The target is an archaeal Rad60/SUMO-like domain-containing protein.

Target sequence: MMIQVEDSRTGKLIKLDVKEHHKIERIVDIILKHMGLLQENRSYTLVLDGKELNPQLTIEDCIHKMGLKENDKLTLWARVVGGAW

Starting nanobody, numbered sequentially along its chain: EVQLVESGGGLVQAGGSLRLSCAASGFSIRPFDMDWYRQAPGKQRVVVASIDPGGIKLYSNSVKGRFTISRDNAKNTVYLQMNSLKPEDTAVYYCAADREDKARGTTTEYWGQGTQVTVSS

The predicted pose of the binder on its target:
Amino acid sequence: MMIQVEDSRTGKLIKLDVKEHHKIERIVDIILKHMGLLQENRSYTLVLDGKELNPQLTIEDCIHKMGLKENDKLTLWARVVGGAW
Amino acid sequence: EVQLVESGGGLVQAGGSLRLSCAASGFSIRPFDMDWYRQAPGKQRVVVASIDPGGIKLYSNSVKGRFTISRDNAKNTVYLQMNSLKPEDTAVYYCAADREDKARGTTTEYWGQGTQVTVSS
């Protein structure tokens, strides 16, 4: 299935073709490699309609539990390592 | 000896098509993320398409809808089908293999020598 991901920092869009058994954490890793962000000491998350996708979920889980559908647009967000500091 | 060898580059008119091939030897591509990068003169090398062992495909927005990455693990080969080519696609195209279970943020483990694609207006 096709999904779109927008980098929240730059507004750049990429397109991914993903399968139901793929985990969100792996999809994030591929996105970060494409954007040159793998060497940064930050964690990233995908957001669908204001809801963060659990990295341990599969695409199939997100379809059934989160309402993910063909051509949905997700947003990539950086999380601050260490939280409140 | 580990090698990635690109082929299929050349000169093509705008609007034309090319299919790049990347044949691996000395290792199996099966466990690797496989990528196509390009480098235009005077610019940084950037990824244009990637495919993981499970078949996740990623495209940069600049080539979305025009390029298709695929892999054939049995032939140990990765392909890039390039359609609706533009002069801006002129670059050296590199095949690359990444191992994700190395330290995160590590560089590509294997690189090809590259193949020139030139798109004339």

Every structure and outcome here is a computed prediction, not a laboratory measurement.

Imagine the starting nanobody with Asp52Arg/Gly55Arg/Tyr59Thr, all in CDR2. Its Asp52 forms a salt bridge with target Arg26 and rests on Ile30, its Gly55 grazes target Asp17, Lys19 and His22, and its Tyr59 shares a backbone hydrogen bond with target Lys15. How would affinity compare?

Predicted affinity is far lower, so the starting design remains the baseline, the best so far. No reliable pose emerges. Repulsion from target Arg26 and Lys19 is plausible, but no single mutation can be blamed.

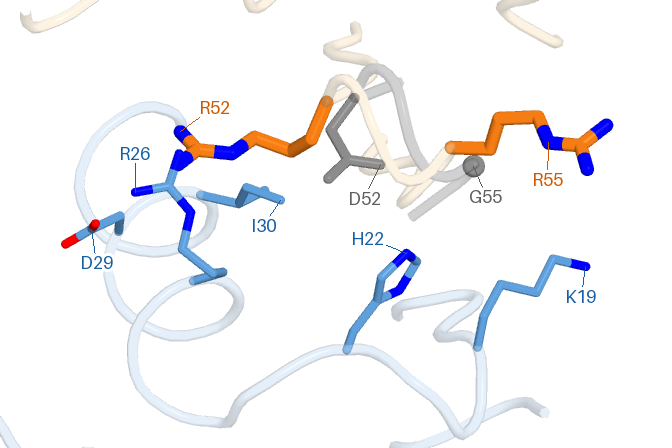
Asp52Arg and Gly55Arg near target Lys19, His22 and Arg26, with old side chains gray, new ones orange and target residues blue. Dashes in these pictures mark polar contacts in a single prediction; only those that persist from model to model count as bonds in the text.

The next round again replaces binder Asp52, along with Lys57, which pairs backbones with target Asp17, and Leu58, which lies against target Ile14, Leu16 and His34. Is the effect of Asp52Glu/Lys57Met/Leu58Ser positive, negative or null?

The predicted effect is strongly negative, and the binder cannot be placed with confidence. Serine may leave a hydrophobic patch uncovered, though the other mutations could also contribute.

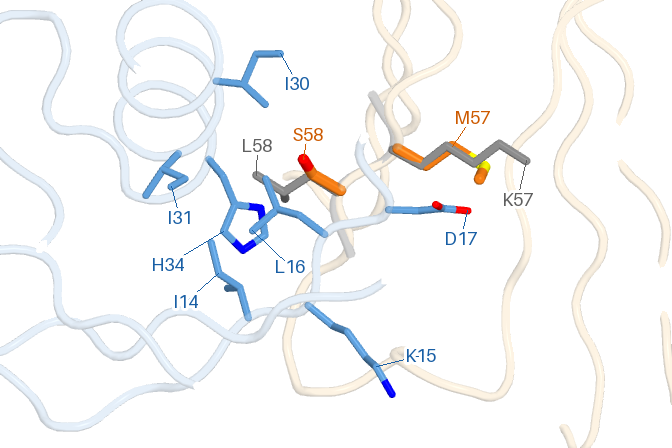
Leu58Ser and Lys57Met, laid onto the earlier pose, near target Ile14, Leu16, Asp17 and His34.

Binder Pro53, in CDR2, only brushes target Arg26. How does Pro53Glu change binding?

It leaves modelled binding about as it is and is not kept. The glutamate finds no steady partner, which may explain why. Binder Asp35 and Ser50 gain hydrogen bonds to target His34, without evident benefit.

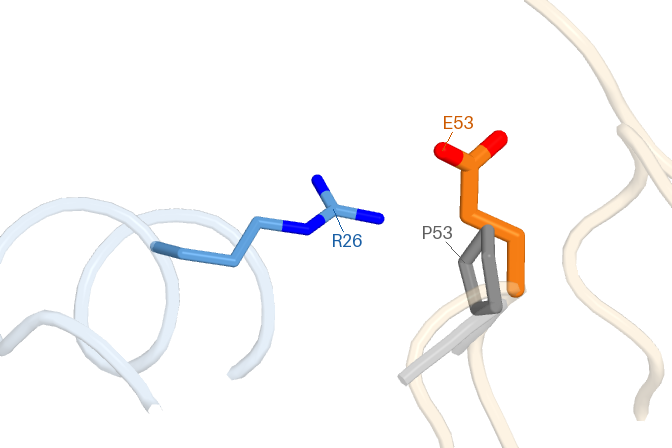
Pro53Glu beside target Arg26.

Binder Tyr59 holds target Lys15 through its backbone. How should Tyr59Ile rank against the baseline?

It ranks far below in the prediction, with no dependable pose. A backbone bond alone does not explain this, so the tyrosine side chain may help support this stretch of the nanobody.

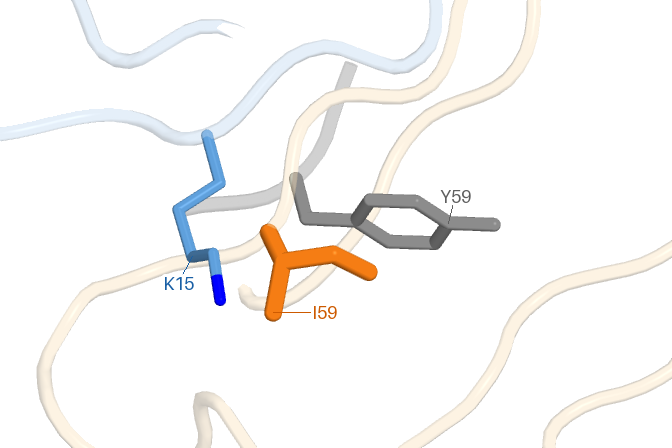
Tyr59Ile beside target Lys15.

Binder Gly55 sits just within reach of target Asp17, Lys19 and His22. Is Gly55Asp a stronger binder?

Yes, it is predicted to be stronger, and it becomes the baseline. Asp55 forms a salt bridge with target Lys19, and binder Ile56 gains contact with target Arg26 and Ile27. The benefit could come from the charge pair or from a loop that settles better without glycine.

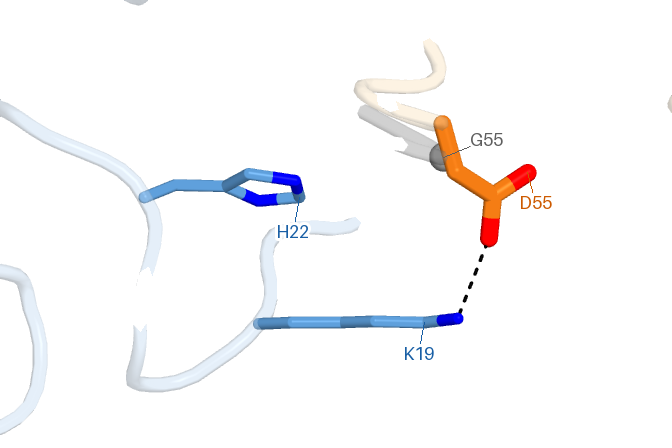
Gly55Asp near target Lys19 and His22.

Next door, binder Gly54 makes a backbone hydrogen bond to target His22. How would you characterise Gly54Thr?

It is favourable: computed binding improves, and the mutation joins the baseline. Threonine keeps the backbone bond and adds a side-chain hydrogen bond to the same histidine, which may help in this version of the loop.

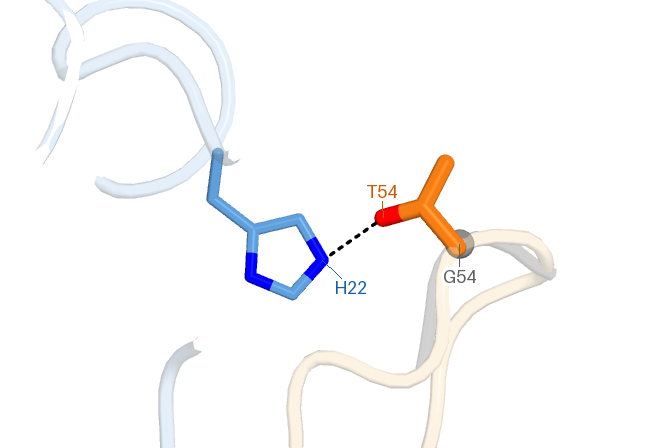
Gly54Thr beside target His22.

Imagine changing the new baseline only by Tyr59Glu, at the residue whose backbone pairs with target Lys15. How would affinity compare?

Expected affinity is much lower. Glutamate keeps the backbone bond and leans on Lys15, but makes no salt bridge, and binder Lys64 loses its contact with that lysine. An opposite charge apparently cannot replace the aromatic ring.

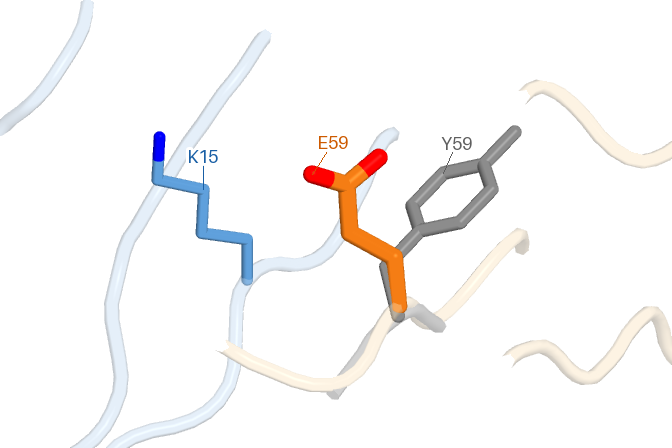
Tyr59Glu beside target Lys15.

Binder Asp33, in CDR1, forms salt bridges with target Arg26 and Lys33. Binder Lys57 pairs with target Asp17, and Glu100, in CDR3, bridges to target Arg26. Is the effect of Asp33Met/Lys57His/Glu100Pro positive, negative or null?

The computed effect is sharply negative. Met33 lies against target Ile30 and Lys33, His57 preserves the Asp17 contacts, and Pro100 has no lasting partner. Removing both acids from beside the helix's basic residues may be costly, as may proline's rigidity, but these causes are not separated.

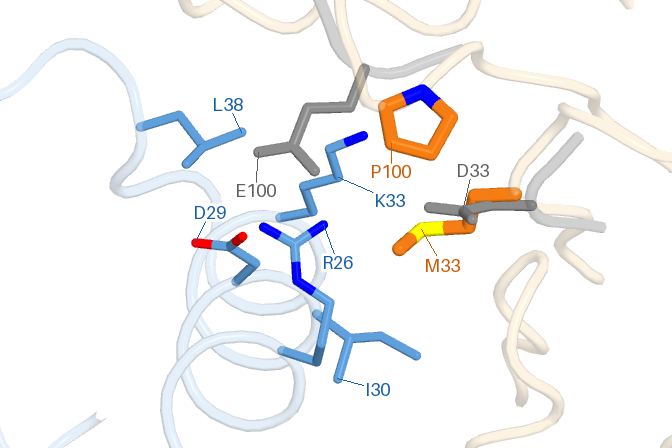
Asp33Met and Glu100Pro near target Arg26, Ile30 and Lys33.

Tyr59Gln puts a neutral, polar residue at the binder's backbone link to target Lys15. Where should it rank?

It falls below the baseline in predicted binding, though less steeply than glutamate. Again the backbone bond survives, the new side chain touches Lys15, and binder Lys64 loses that contact. Tyrosine may therefore help position its neighbours.

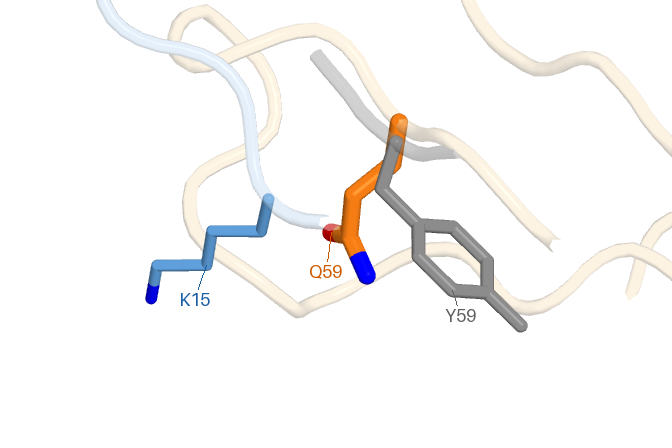
Tyr59Gln beside target Lys15.

Binder Asp52 pairs its charge with target Arg26 and touches Ile30. Does Asp52Tyr make a stronger binder?

No, it is predicted to be far weaker. Tyrosine still touches Ile30, but the salt bridge is gone. Binder Asp33 also loses its bridge to Arg26, and framework Val47 parts from target His34, suggesting that the bulky, uncharged ring disturbs the wider fit.

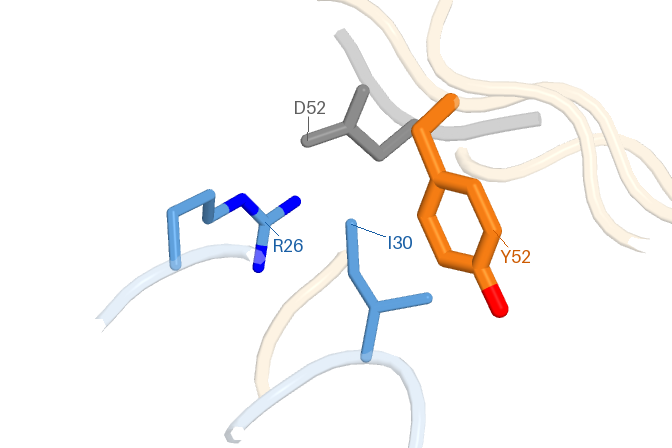
Asp52Tyr near target Arg26 and Ile30.

Binder Asp55 rests against target Lys19 and forms a salt bridge with it. What does Asp55Ser do to binding?

Modelled binding stays much the same, and the baseline retains aspartate. Serine only skims target Asp17, Lys19 and His22, so the bridge looks dispensable. The earlier gain may owe more to replacing glycine.

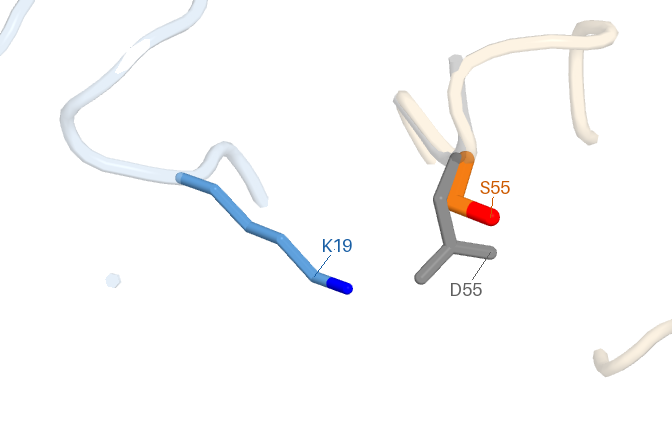
Asp55Ser beside target Lys19.

Binder Ile56, in CDR2, nestles among target His22, Arg26, Ile27 and Ile30. How should Ile56Ser rank?

It is predicted to rank far below the baseline, and no trustworthy pose is found. A small, polar serine probably cannot fill the largely nonpolar space that isoleucine occupies.

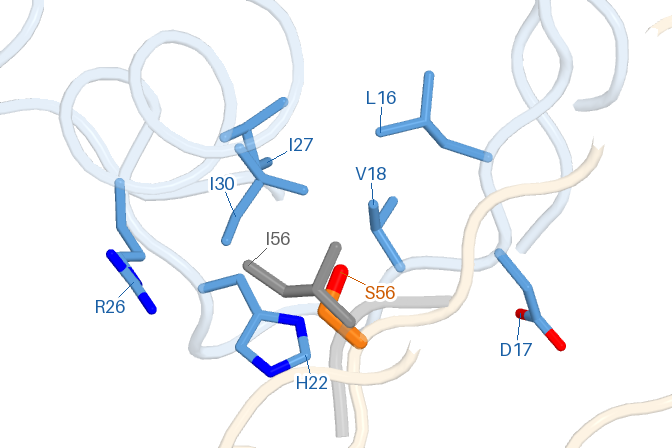
Ile56Ser, laid onto the earlier pose, among target His22, Arg26, Ile27 and Ile30.

Binder Asp33 pairs with the positive charges of target Arg26 and Lys33. Is Asp33Ser a stronger binder?

No, it is predicted to be equivalent, and it is not adopted. Serine hydrogen-bonds to target Lys33, so a small polar group seems sufficient here, at least while binder Asp52 and Glu100 remain.

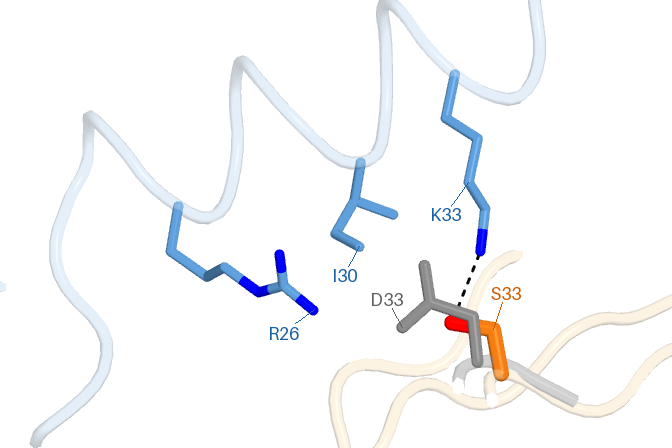
Asp33Ser near target Arg26, Ile30 and Lys33.

In CDR3, binder Gly105 makes only glancing contact with target Gln39. How would you describe the effect of Gly105His?

It is neutral in the prediction, and the baseline stands. Histidine merely grazes target Glu40. Binder Glu100 loses its bridge to target Arg26, and binder Thr106 leaves target Lys33, hinting that these CDR3 contacts matter little.

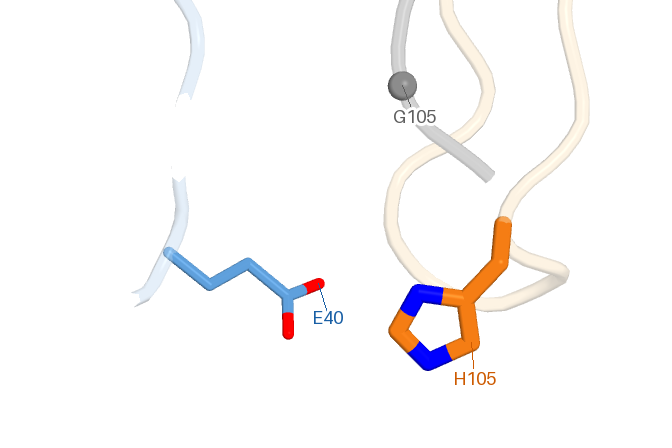
Gly105His near target Glu40, with the old binder laid onto the new pose.

Picture the baseline with only Lys57Ile, where the binder's lysine lies against target Asp17 and pairs backbones with it. How would affinity compare?

Predicted affinity is comparable, so lysine stays. Isoleucine preserves both interactions, suggesting that they do not need a positive charge. Elsewhere, binder Ser50 gains a hydrogen bond to target His34, while some contacts with target Arg26 and Lys33 drop away.

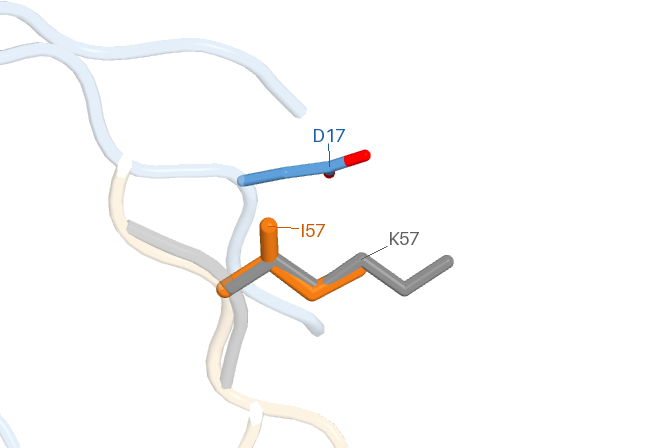
Lys57Ile beside target Asp17.

Binder Pro31, in CDR1, has no steady target contact. In CDR2, Ser50 hardly reaches target His34, while Leu58 covers target Ile14, Leu16, Ile30 and His34. Is the effect of Pro31Gly/Ser50Thr/Leu58Val positive, negative or null?

The predicted effect is positive, and all three mutations enter the baseline. Thr50 presses against target Ile30 and His34 and hydrogen-bonds to the histidine. Val58 covers the same patch as leucine, Gly31 stays unengaged, and binder Asp33 gains contact with target Ile30. A closer fit to the helix is a plausible reason, though no mutation can take sole credit.

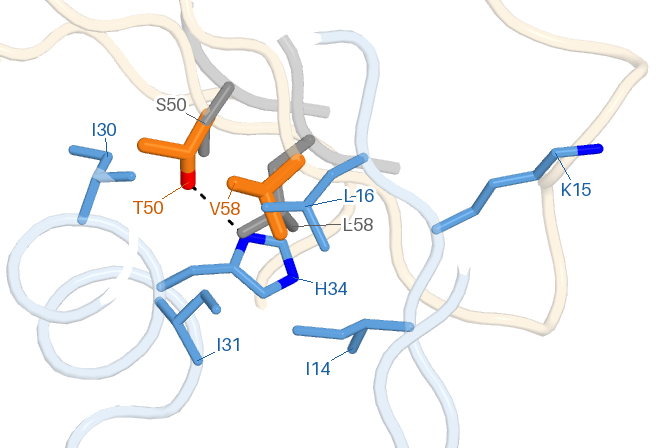
Leu58Val and Ser50Thr near target Ile14, Leu16, Ile30 and His34.

Binder Thr54 hydrogen-bonds to target His22 through both backbone and side chain. How does the reversion Thr54Gly change binding?

Computed binding is essentially unchanged, and threonine is retained. Glycine keeps only the backbone bond, while packing against target Arg26 shifts from binder Asp52 to Glu100. Threonine's earlier advantage seems to depend on the surrounding sequence.

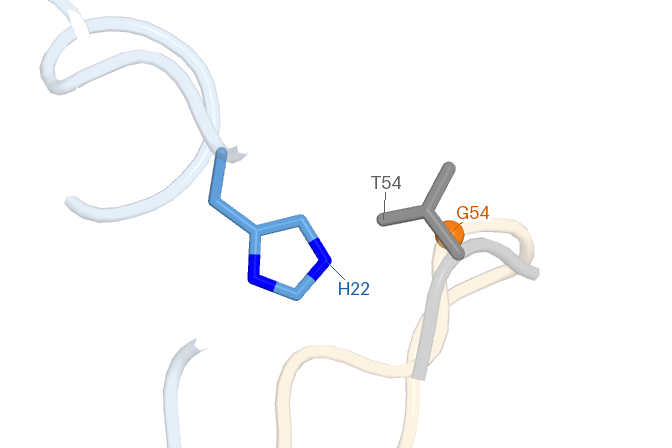
Thr54Gly beside target His22.

The best design carries Pro31Gly/Ser50Thr/Gly54Thr/Gly55Asp/Leu58Val. It is predicted to bind far better than the start, with a confidently modelled interface.

Final sequence: EVQLVESGGGLVQAGGSLRLSCAASGFSIRGFDMDWYRQAPGKQRVVVATIDPTDIKVYSNSVKGRFTISRDNAKNTVYLQMNSLKPEDTAVYYCAADREDKARGTTTEYWGQGTQVTVSS

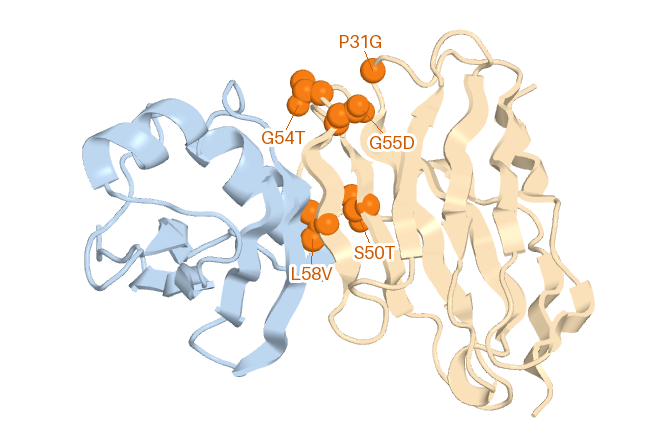
The whole final complex, with the target pale blue, the binder pale orange and side chains that differ from the start as orange spheres.

The predictions favour a binder whose CDR2 pairs with the target's strand while covering the adjacent helix. Binder positions 57 and 59 make backbone bonds to target Asp17 and Lys15, and framework Asn61 extends the pairing to target Leu13. Position 57 accepts lysine or isoleucine, but 59 prefers tyrosine to every replacement tried. Hydrophobic side chains suit binder positions 56 and 58, and the best design combines Ile56 and Val58 with Thr50 against target Ile30 and His34.

The helix's basic residues favour a compact acid at binder position 52, facing target Arg26, and aspartate or serine at 33, facing target Lys33. Aspartate or serine also serves at binder position 55, and threonine at 54 helps or is neutral, depending on context. Changes at 53 and 105 offer no predicted gain. The choices to avoid are a bulky ring at 52, a small polar residue at 56 and the loss of Tyr59. Less certainly, since the evidence comes from combined mutations, the predictions also disfavour arginines at 52 and 55, serine at 58, and removing the acids at 33 and 100 together.